The target is acyl carrier protein, with the sequence: MTVDQQQVLDALRPLCAEVMSVPLERVVASARLVADLGADSLDLTELEVAIEATFGVRPEAAQVRSVSTVEDVVRLIMELRAGSQPSVAV

The starting binder was: SLSPREQVRLKNRYLRDFDPMIYDARTSPERGSPETRFLAGVLEALREIADGLTPAEFARKAAKFEKLLLALEARGLIPDPLAYVRAQ

Co-folded model of the target and the binder:
Amino acid sequence: MTVDQQQVLDALRPLCAEVMSVPLERVVASARLVADLGADSLDLTELEVAIEATFGVRPEAAQVRSVSTVEDVVRLIMELRAGSQPSVAV
Amino acid sequence: SLSPREQVRLKNRYLRDFDPMIYDARTSPERGSPETRFLAGVLEALREIADGLTPAEFARKAAKFEKLLLALEARGLIPDPLAYVRAQ
């Protein structure tokens, strides 16, 4: 895992813990949002809003619902940040 | 706690109130902006989730629906959420 991915993971973990009402230590990279952390559709929507507030990216609801694990969400955030960061020349 | 009749009324009020919010987001001058598209998508997801819940299930989750609408308002993503939220 890269330094940037680790930084995103460290910021994402408390959001997941709060949204799903689980202890922070349960929110490991391999944890499955639904199967392990008990997320329902409303939790995933709340997570979508929290991700926008925290990282400045705007995932679609379908993108958040299609991910399985916490690290899948990290990768989604990284992809969205890369797509929203134009070349520095402008 | 809410009676079954009150639970049905609560759910129906929320479903009714989502439609104007979604319509406003989809028809506004800013409808192509990333912010407005995000708002519309979140509202549509919330409406679909609410529609799929029984009145009893919705009543148990109503506080979280309200919390999310208020969070969108606090971020400037809904122009007047109190009119929708307070109608319950």

All structures were computed rather than measured, as was every verdict on whether a change strengthened, weakened or maintained binding.

## Candidate 1

The first candidate changed the binder's P to Y at position 34, K to Y at position 64 and L to H at position 68. It ranked far lower than the starting design. K64 had formed salt bridges with target D43 and E46, L68 had rested against target E46 and V49, and P34 had only grazed target R58. No reliable pose emerged, but losing both a complementary charge and an aliphatic side chain may have been costly. The starting design remained the current lead.

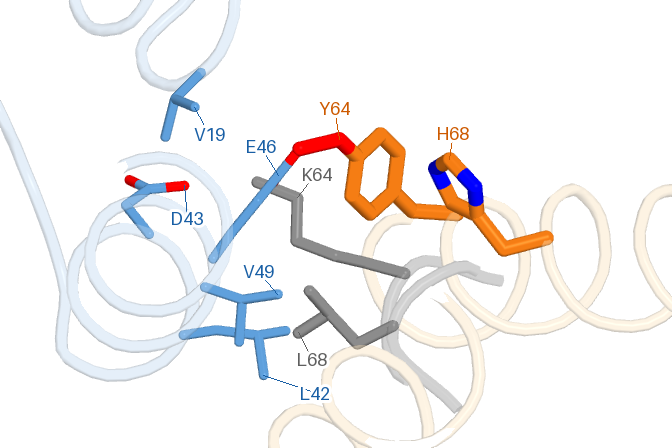
K to Y at position 64 and L to H at position 68, with old side chains gray, new ones orange, and target residues including D43, E46 and V49 blue. Here and below, any dashes link polar atoms that lie close in one sampled model; some don't hold up in repeat predictions, and the text doesn't count them.

## Candidate 2

Changing V to I at position 42, I to L at position 49 and F to L at position 65 was predicted to diminish binding greatly. Binder V42 had touched target V49, while binder I49 and F65 converged on target L42, with I49 also reaching target S41. The candidate could not be placed confidently. All three substitutions preserved hydrophobicity, which suggests that shape mattered at one or more of these sites.

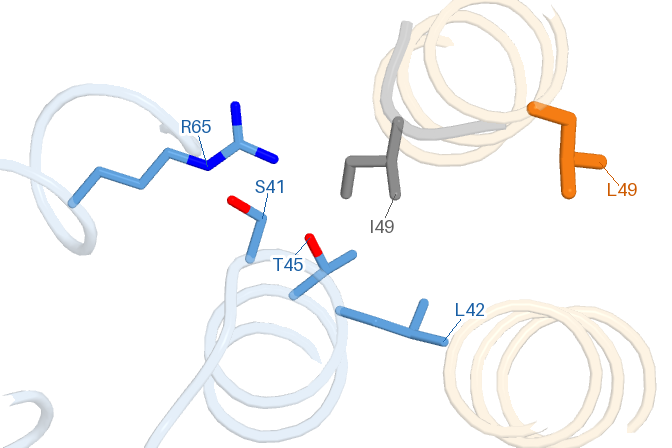
I to L at position 49, overlaid on the lead's pose near target S41, L42 and T45.

## Candidate 3

With E to K at position 35, L to V at position 46 and R to V at position 75, the binder underperformed in silico. The salt bridges from E35 to target R58 and from R75 to target E52 disappeared, although V75 still met target A53. The shorter V46 scarcely reached target T45. Elsewhere, binder K64 exchanged its salt bridge with target E46 for one with D40. The decline could not be assigned to a single substitution.

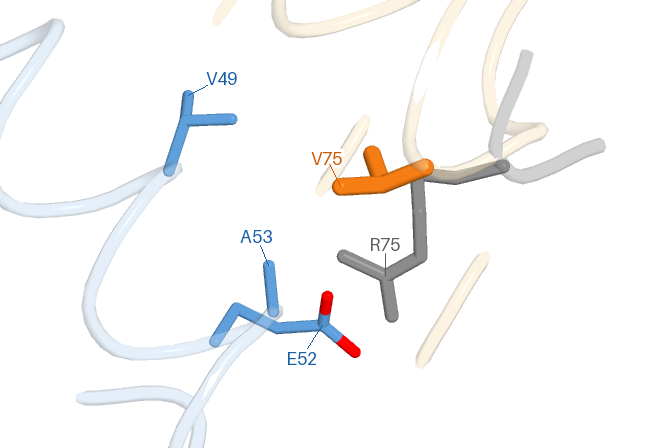
R to V at position 75, beside target V49, E52 and A53.

## Candidate 4

This candidate paired A to E at position 45 with K to W at position 64, and was predicted to bind far worse. Binder A45 had lightly brushed target T45 and R65, while K64 had paired with target D43 and E46. No dependable complex was obtained. Tryptophan cannot supply lysine's positive charge, and glutamate may have been hard to accommodate in place of a small alanine.

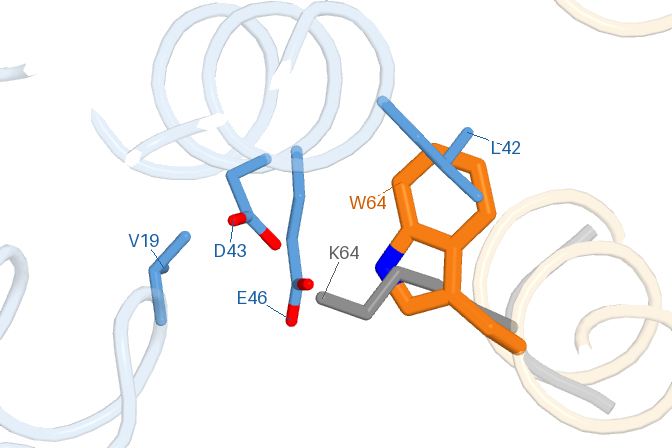
K to W at position 64, overlaid on the lead's pose near target L42, D43 and E46.

## Candidate 5

A much lower ranking followed the substitutions A to L at position 45 and L to F at position 68. Both enlarged side chains that already reached the target, A45 just meeting target T45 and L68 lying against target E46 and V49. Crowding is a plausible explanation, although the new pose was too uncertain to confirm it.

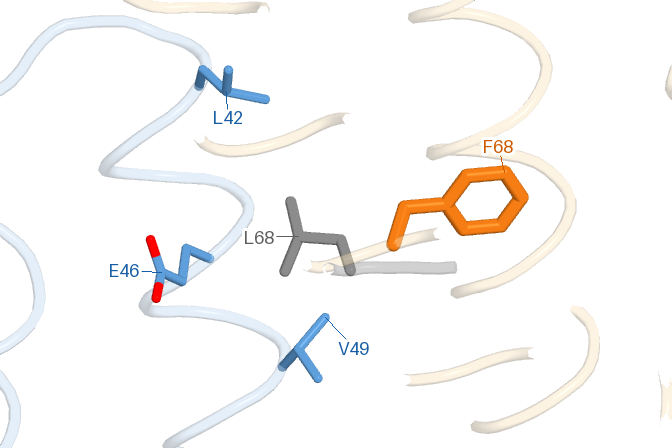
L to F at position 68, overlaid on the lead's pose near target L42, E46 and V49.

## Candidate 6

Combining E to Y at position 35, F to N at position 38 and L to S at position 68 gave a candidate that underperformed heavily in silico. F38, on the binder's second helix, had lain against target E48, E52 and R58, whose side chains offer carbon surface despite their charged tips. No trustworthy pose was found. Small polar residues at 38 and 68 probably sacrificed packing on both contacting helices.

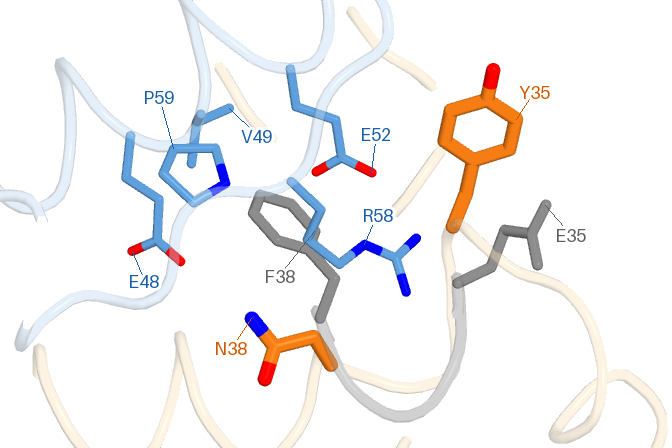
F to N at position 38 and E to Y at position 35, near target E48, E52 and R58.

## Candidate 7

The substitutions F to R at position 38, A to E at position 45 and G to S at position 52 were predicted to diminish binding sharply. Binder G52 had made no consistent target contact, whereas F38 and, marginally, A45 had faced the target. The candidate's placement was unresolved, but charged groups at these formerly nonpolar sites may have paid a penalty for shedding water.

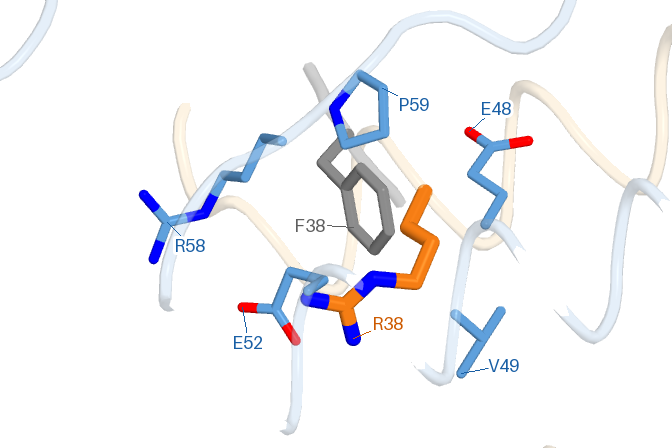
F to R at position 38, overlaid on the lead's pose near target E48, E52 and R58.

## Candidate 8

Carrying F to I at position 38 and K to D at position 67, this candidate ranked far lower than the current lead. K67 had formed a salt bridge with target E46, so aspartate would be expected to turn attraction into repulsion. Isoleucine also lacks the broad ring that had spanned target E48, E52 and R58. Without a reliable pose, both explanations remained inferences.

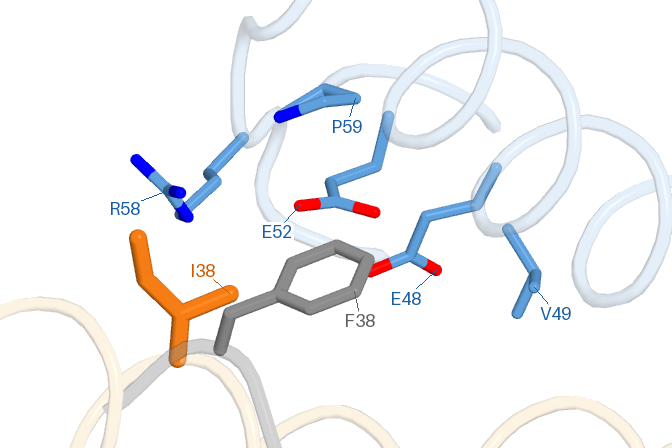
F to I at position 38, overlaid on the lead's pose near target E48, E52 and R58.

## Candidate 9

Changing E to P at position 35 and L to I at position 68 gave a binder that outperformed the current lead in silico. P35 stayed against target R58 without the former salt bridge. I68 kept contact with target E46 and met target L42 in place of V49. Elsewhere, binder F38 reached target V49, K64 hydrogen-bonded to the backbone of target V19, and K67 paired with target E18.

Isoleucine's branching may fit this surface better, and proline may steady the beginning of the second helix, but their effects were not separated. Both substitutions were carried forward in the new lead.

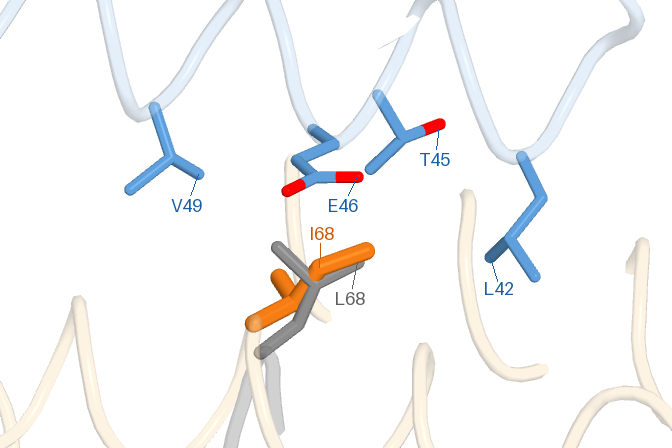
L to I at position 68, beside target L42, T45, E46 and V49.

## Candidate 10

This candidate introduced F to I at position 38, K to N at position 64 and R to H at position 75, and was predicted to bind much worse. K64 had paired with target D43 and E46, and R75 with target E52. Asparagine and the mostly neutral histidine would be poor replacements for those charges. The pose was uncertain, and the loss of the F38 ring may also have contributed.

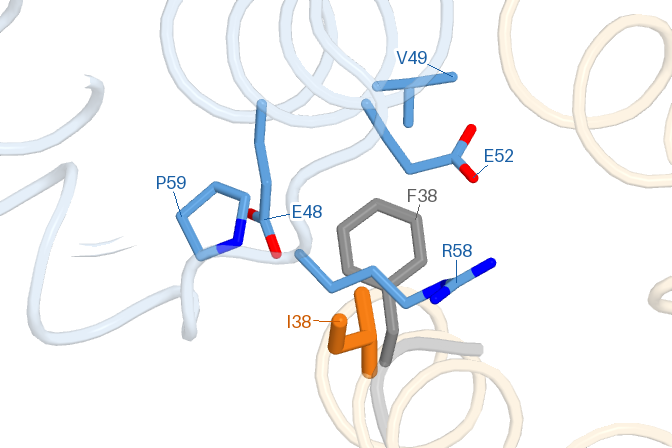
F to I at position 38, overlaid on the lead's pose near target E48, V49, E52 and R58.

## Candidate 11

Together, A to N at position 45 and I to Y at position 68 ranked far lower. Binder I68 had fitted against target L42 and E46, while A45 had only skimmed the target. No convincing pose was available to show the new contacts. As in candidate 5, a larger residue at 45 accompanied an aromatic one at 68, suggesting limited room at one or both sites.

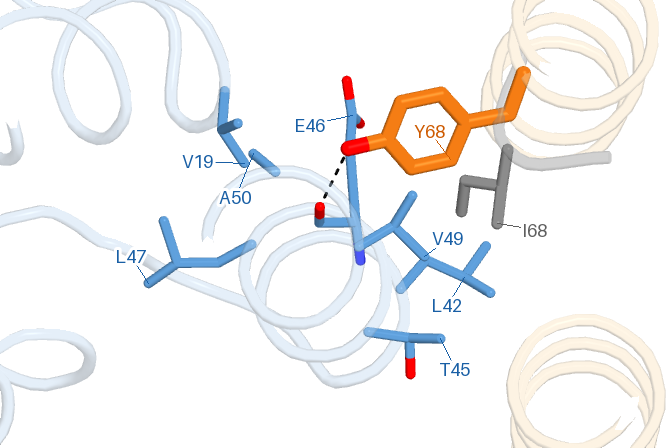
I to Y at position 68, with target residues including L42, E46 and V49.

## Candidate 12

With P to Q at position 35 and F to E at position 38, the binder underperformed by a wide margin in silico. Q35 had no stable target contact, while E38 formed a salt bridge with target R58 but gave up the ring's contacts with target E48, V49 and E52. Binder V42, L46 and I49 also lost packing, despite new contacts elsewhere with target S41 and L42. The added charge pair apparently could not compensate for the lost nonpolar contact.

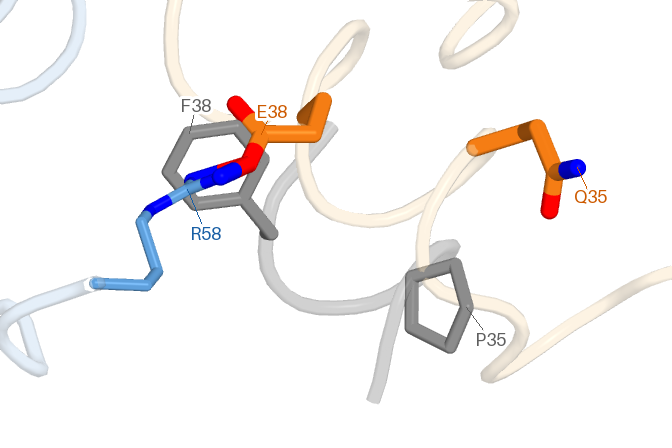
F to E at position 38 and P to Q at position 35 near target R58, with the old binder overlaid on the new pose.

## Candidate 13

The substitutions P to A at position 20, P to S at position 34 and V to I at position 42 were predicted to boost binding. In the current lead, binder V42 had touched target E48 and V49. The larger I42 kept these contacts and added target T45, while binder F38 lost touch with target E48 and V49. Position 20 still made no regular contact, and S34, like the proline, only grazed target R58.

Fuller packing by I42 is a plausible cause, although removing prolines from helices may also have helped. This candidate became the current lead, with all three substitutions retained.

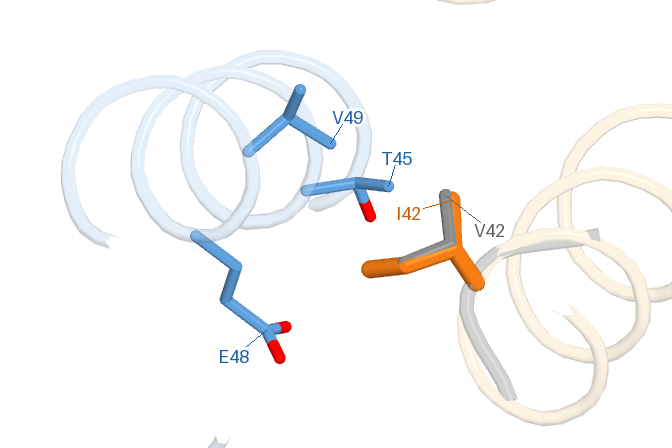
V to I at position 42, beside target T45, E48 and V49.

## Candidate 14

Changing P to T at position 35, I to P at position 49 and R to M at position 75 led to a far lower ranking. Binder I49 had covered target S41 and L42, and a proline this far into the helix could distort the backbone. Methionine would remove R75's unfavorable proximity to target R58, but also its salt bridge with target E52. The complex could not be modelled reliably.

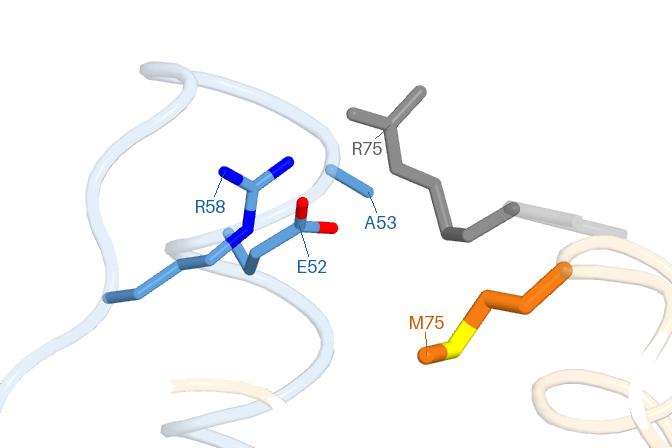
R to M at position 75, overlaid on the lead's pose near target E52, A53 and R58.

## Candidate 15

A candidate with A to K at position 45, I to V at position 49 and F to L at position 65 was predicted to bind far worse. Binder I49 and F65 had both leaned on target L42, so shrinking them may have loosened that hydrophobic cluster. Lysine also added length and charge where alanine had just reached target T45. No credible pose distinguished these possibilities.

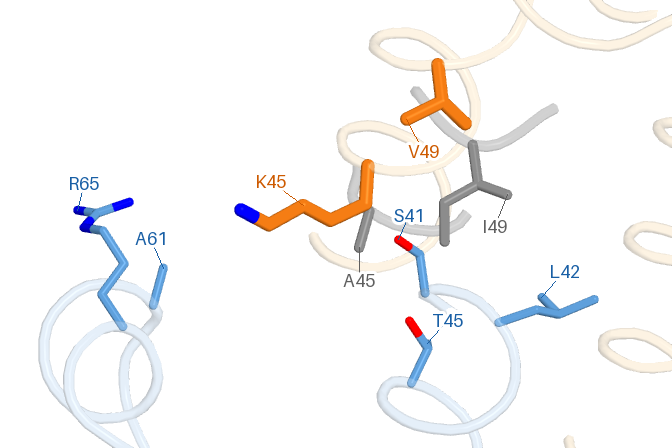
I to V at position 49 and A to K at position 45, overlaid on the lead's pose near target S41, L42, T45 and R65.

## Candidate 16

The combination of P to D at position 35, R to Y at position 37 and F to V at position 38 underperformed severely in silico. D35 lost proline's contact with target R58, despite having a complementary charge. Y37 gave up a salt bridge with target E60, and V38 hardly reached target R58. Binder I42 also parted from target T45. This end of the helix appeared to lose its hold on the target loop.

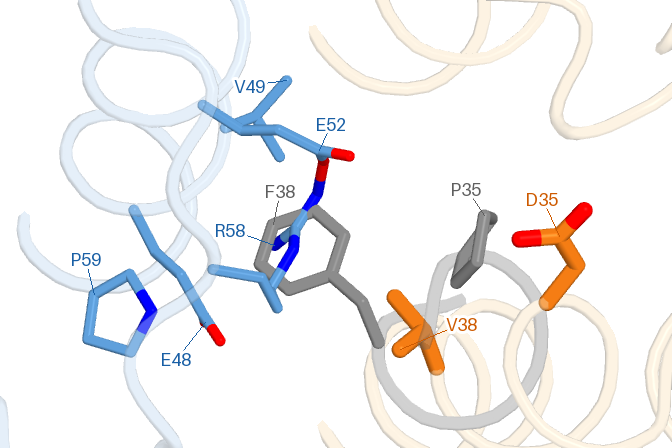
F to V at position 38 and P to D at position 35, near target E52, R58 and P59.

## Candidate 17

This candidate made the substitutions P to D at position 35, I to Q at position 49 and I to W at position 68. It ranked much lower. P35 had rested on target R58, and both isoleucines had contacted target L42. The new arrangement was uncertain, but polar glutamine and bulky tryptophan probably suited that nonpolar spot poorly.

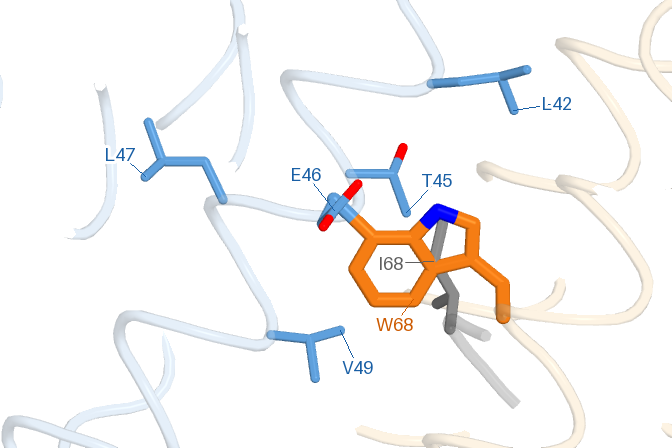
I to W at position 68, with target residues including L42, E46 and V49.

## Candidate 18

Introducing K to H at position 67, I to H at position 68 and R to H at position 75 was predicted to diminish binding greatly. K67 and R75 had paired with target E46 and E52, respectively, and I68 had sat against target L42 and E46. No dependable pose resulted. Histidine, being polar and usually uncharged, probably reproduced neither the salt bridges nor the aliphatic packing.

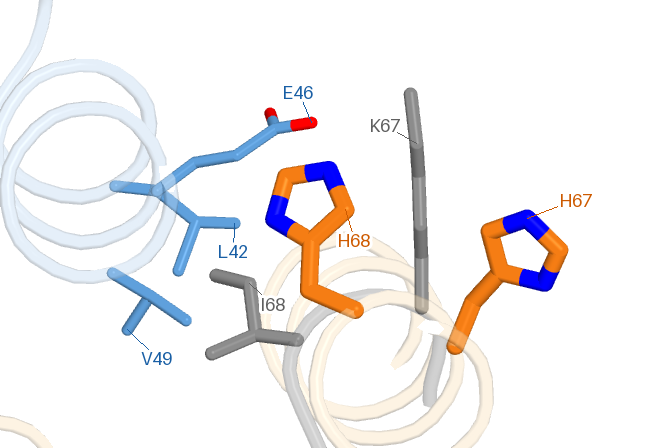
I to H at position 68 and K to H at position 67, overlaid on the lead's pose near target L42, E46 and V49.

## What the predictions favor

Candidate 13 was the best design overall and ranked far higher than the start. Its sequence was: SLSPREQVRLKNRYLRDFDAMIYDARTSPERGSSPTRFLAGILEALREIADGLTPAEFARKAAKFEKILLALEARGLIPDPLAYVRAQ

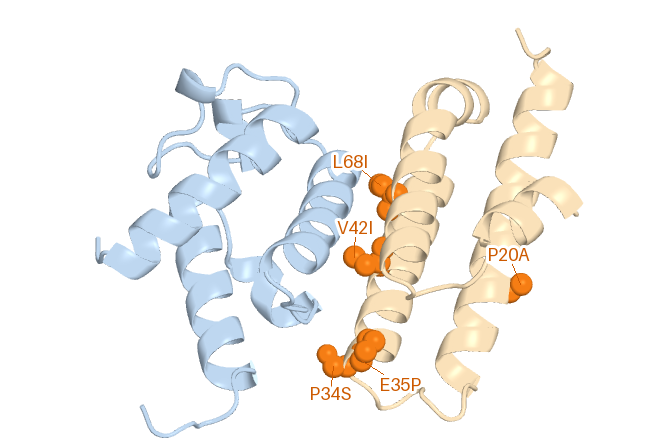
The final complex, with the target pale blue, the binder pale orange and the side chains that differ from the start as orange spheres.

This design accumulated A20, S34, P35, I42 and I68. Because substitutions always came in groups, preferences at individual positions are inferences.

The predictions favor a closely fitted hydrophobic center. Binder I49, F65 and I68 gathered around target L42, while binder I42, L46 and L72 covered the patch formed by target T45 and V49. Isoleucine appears to suit binder positions 42 and 68. Toward the target loop, the favored arrangement has aromatic F38 against target E52 and R58, with P35 also meeting R58.

Around that center, the predictions favor positive side chains facing the target's acidic ones: binder K61 with target D40, K64 with D43 and E46, K67 with E46, R75 with E52, and R37 with E60.

They argue against removing those charges, replacing binder F38, I49 or F65, enlarging binder A45, or putting an aromatic or polar residue at position 68. Every candidate containing such a change was predicted to bind worse.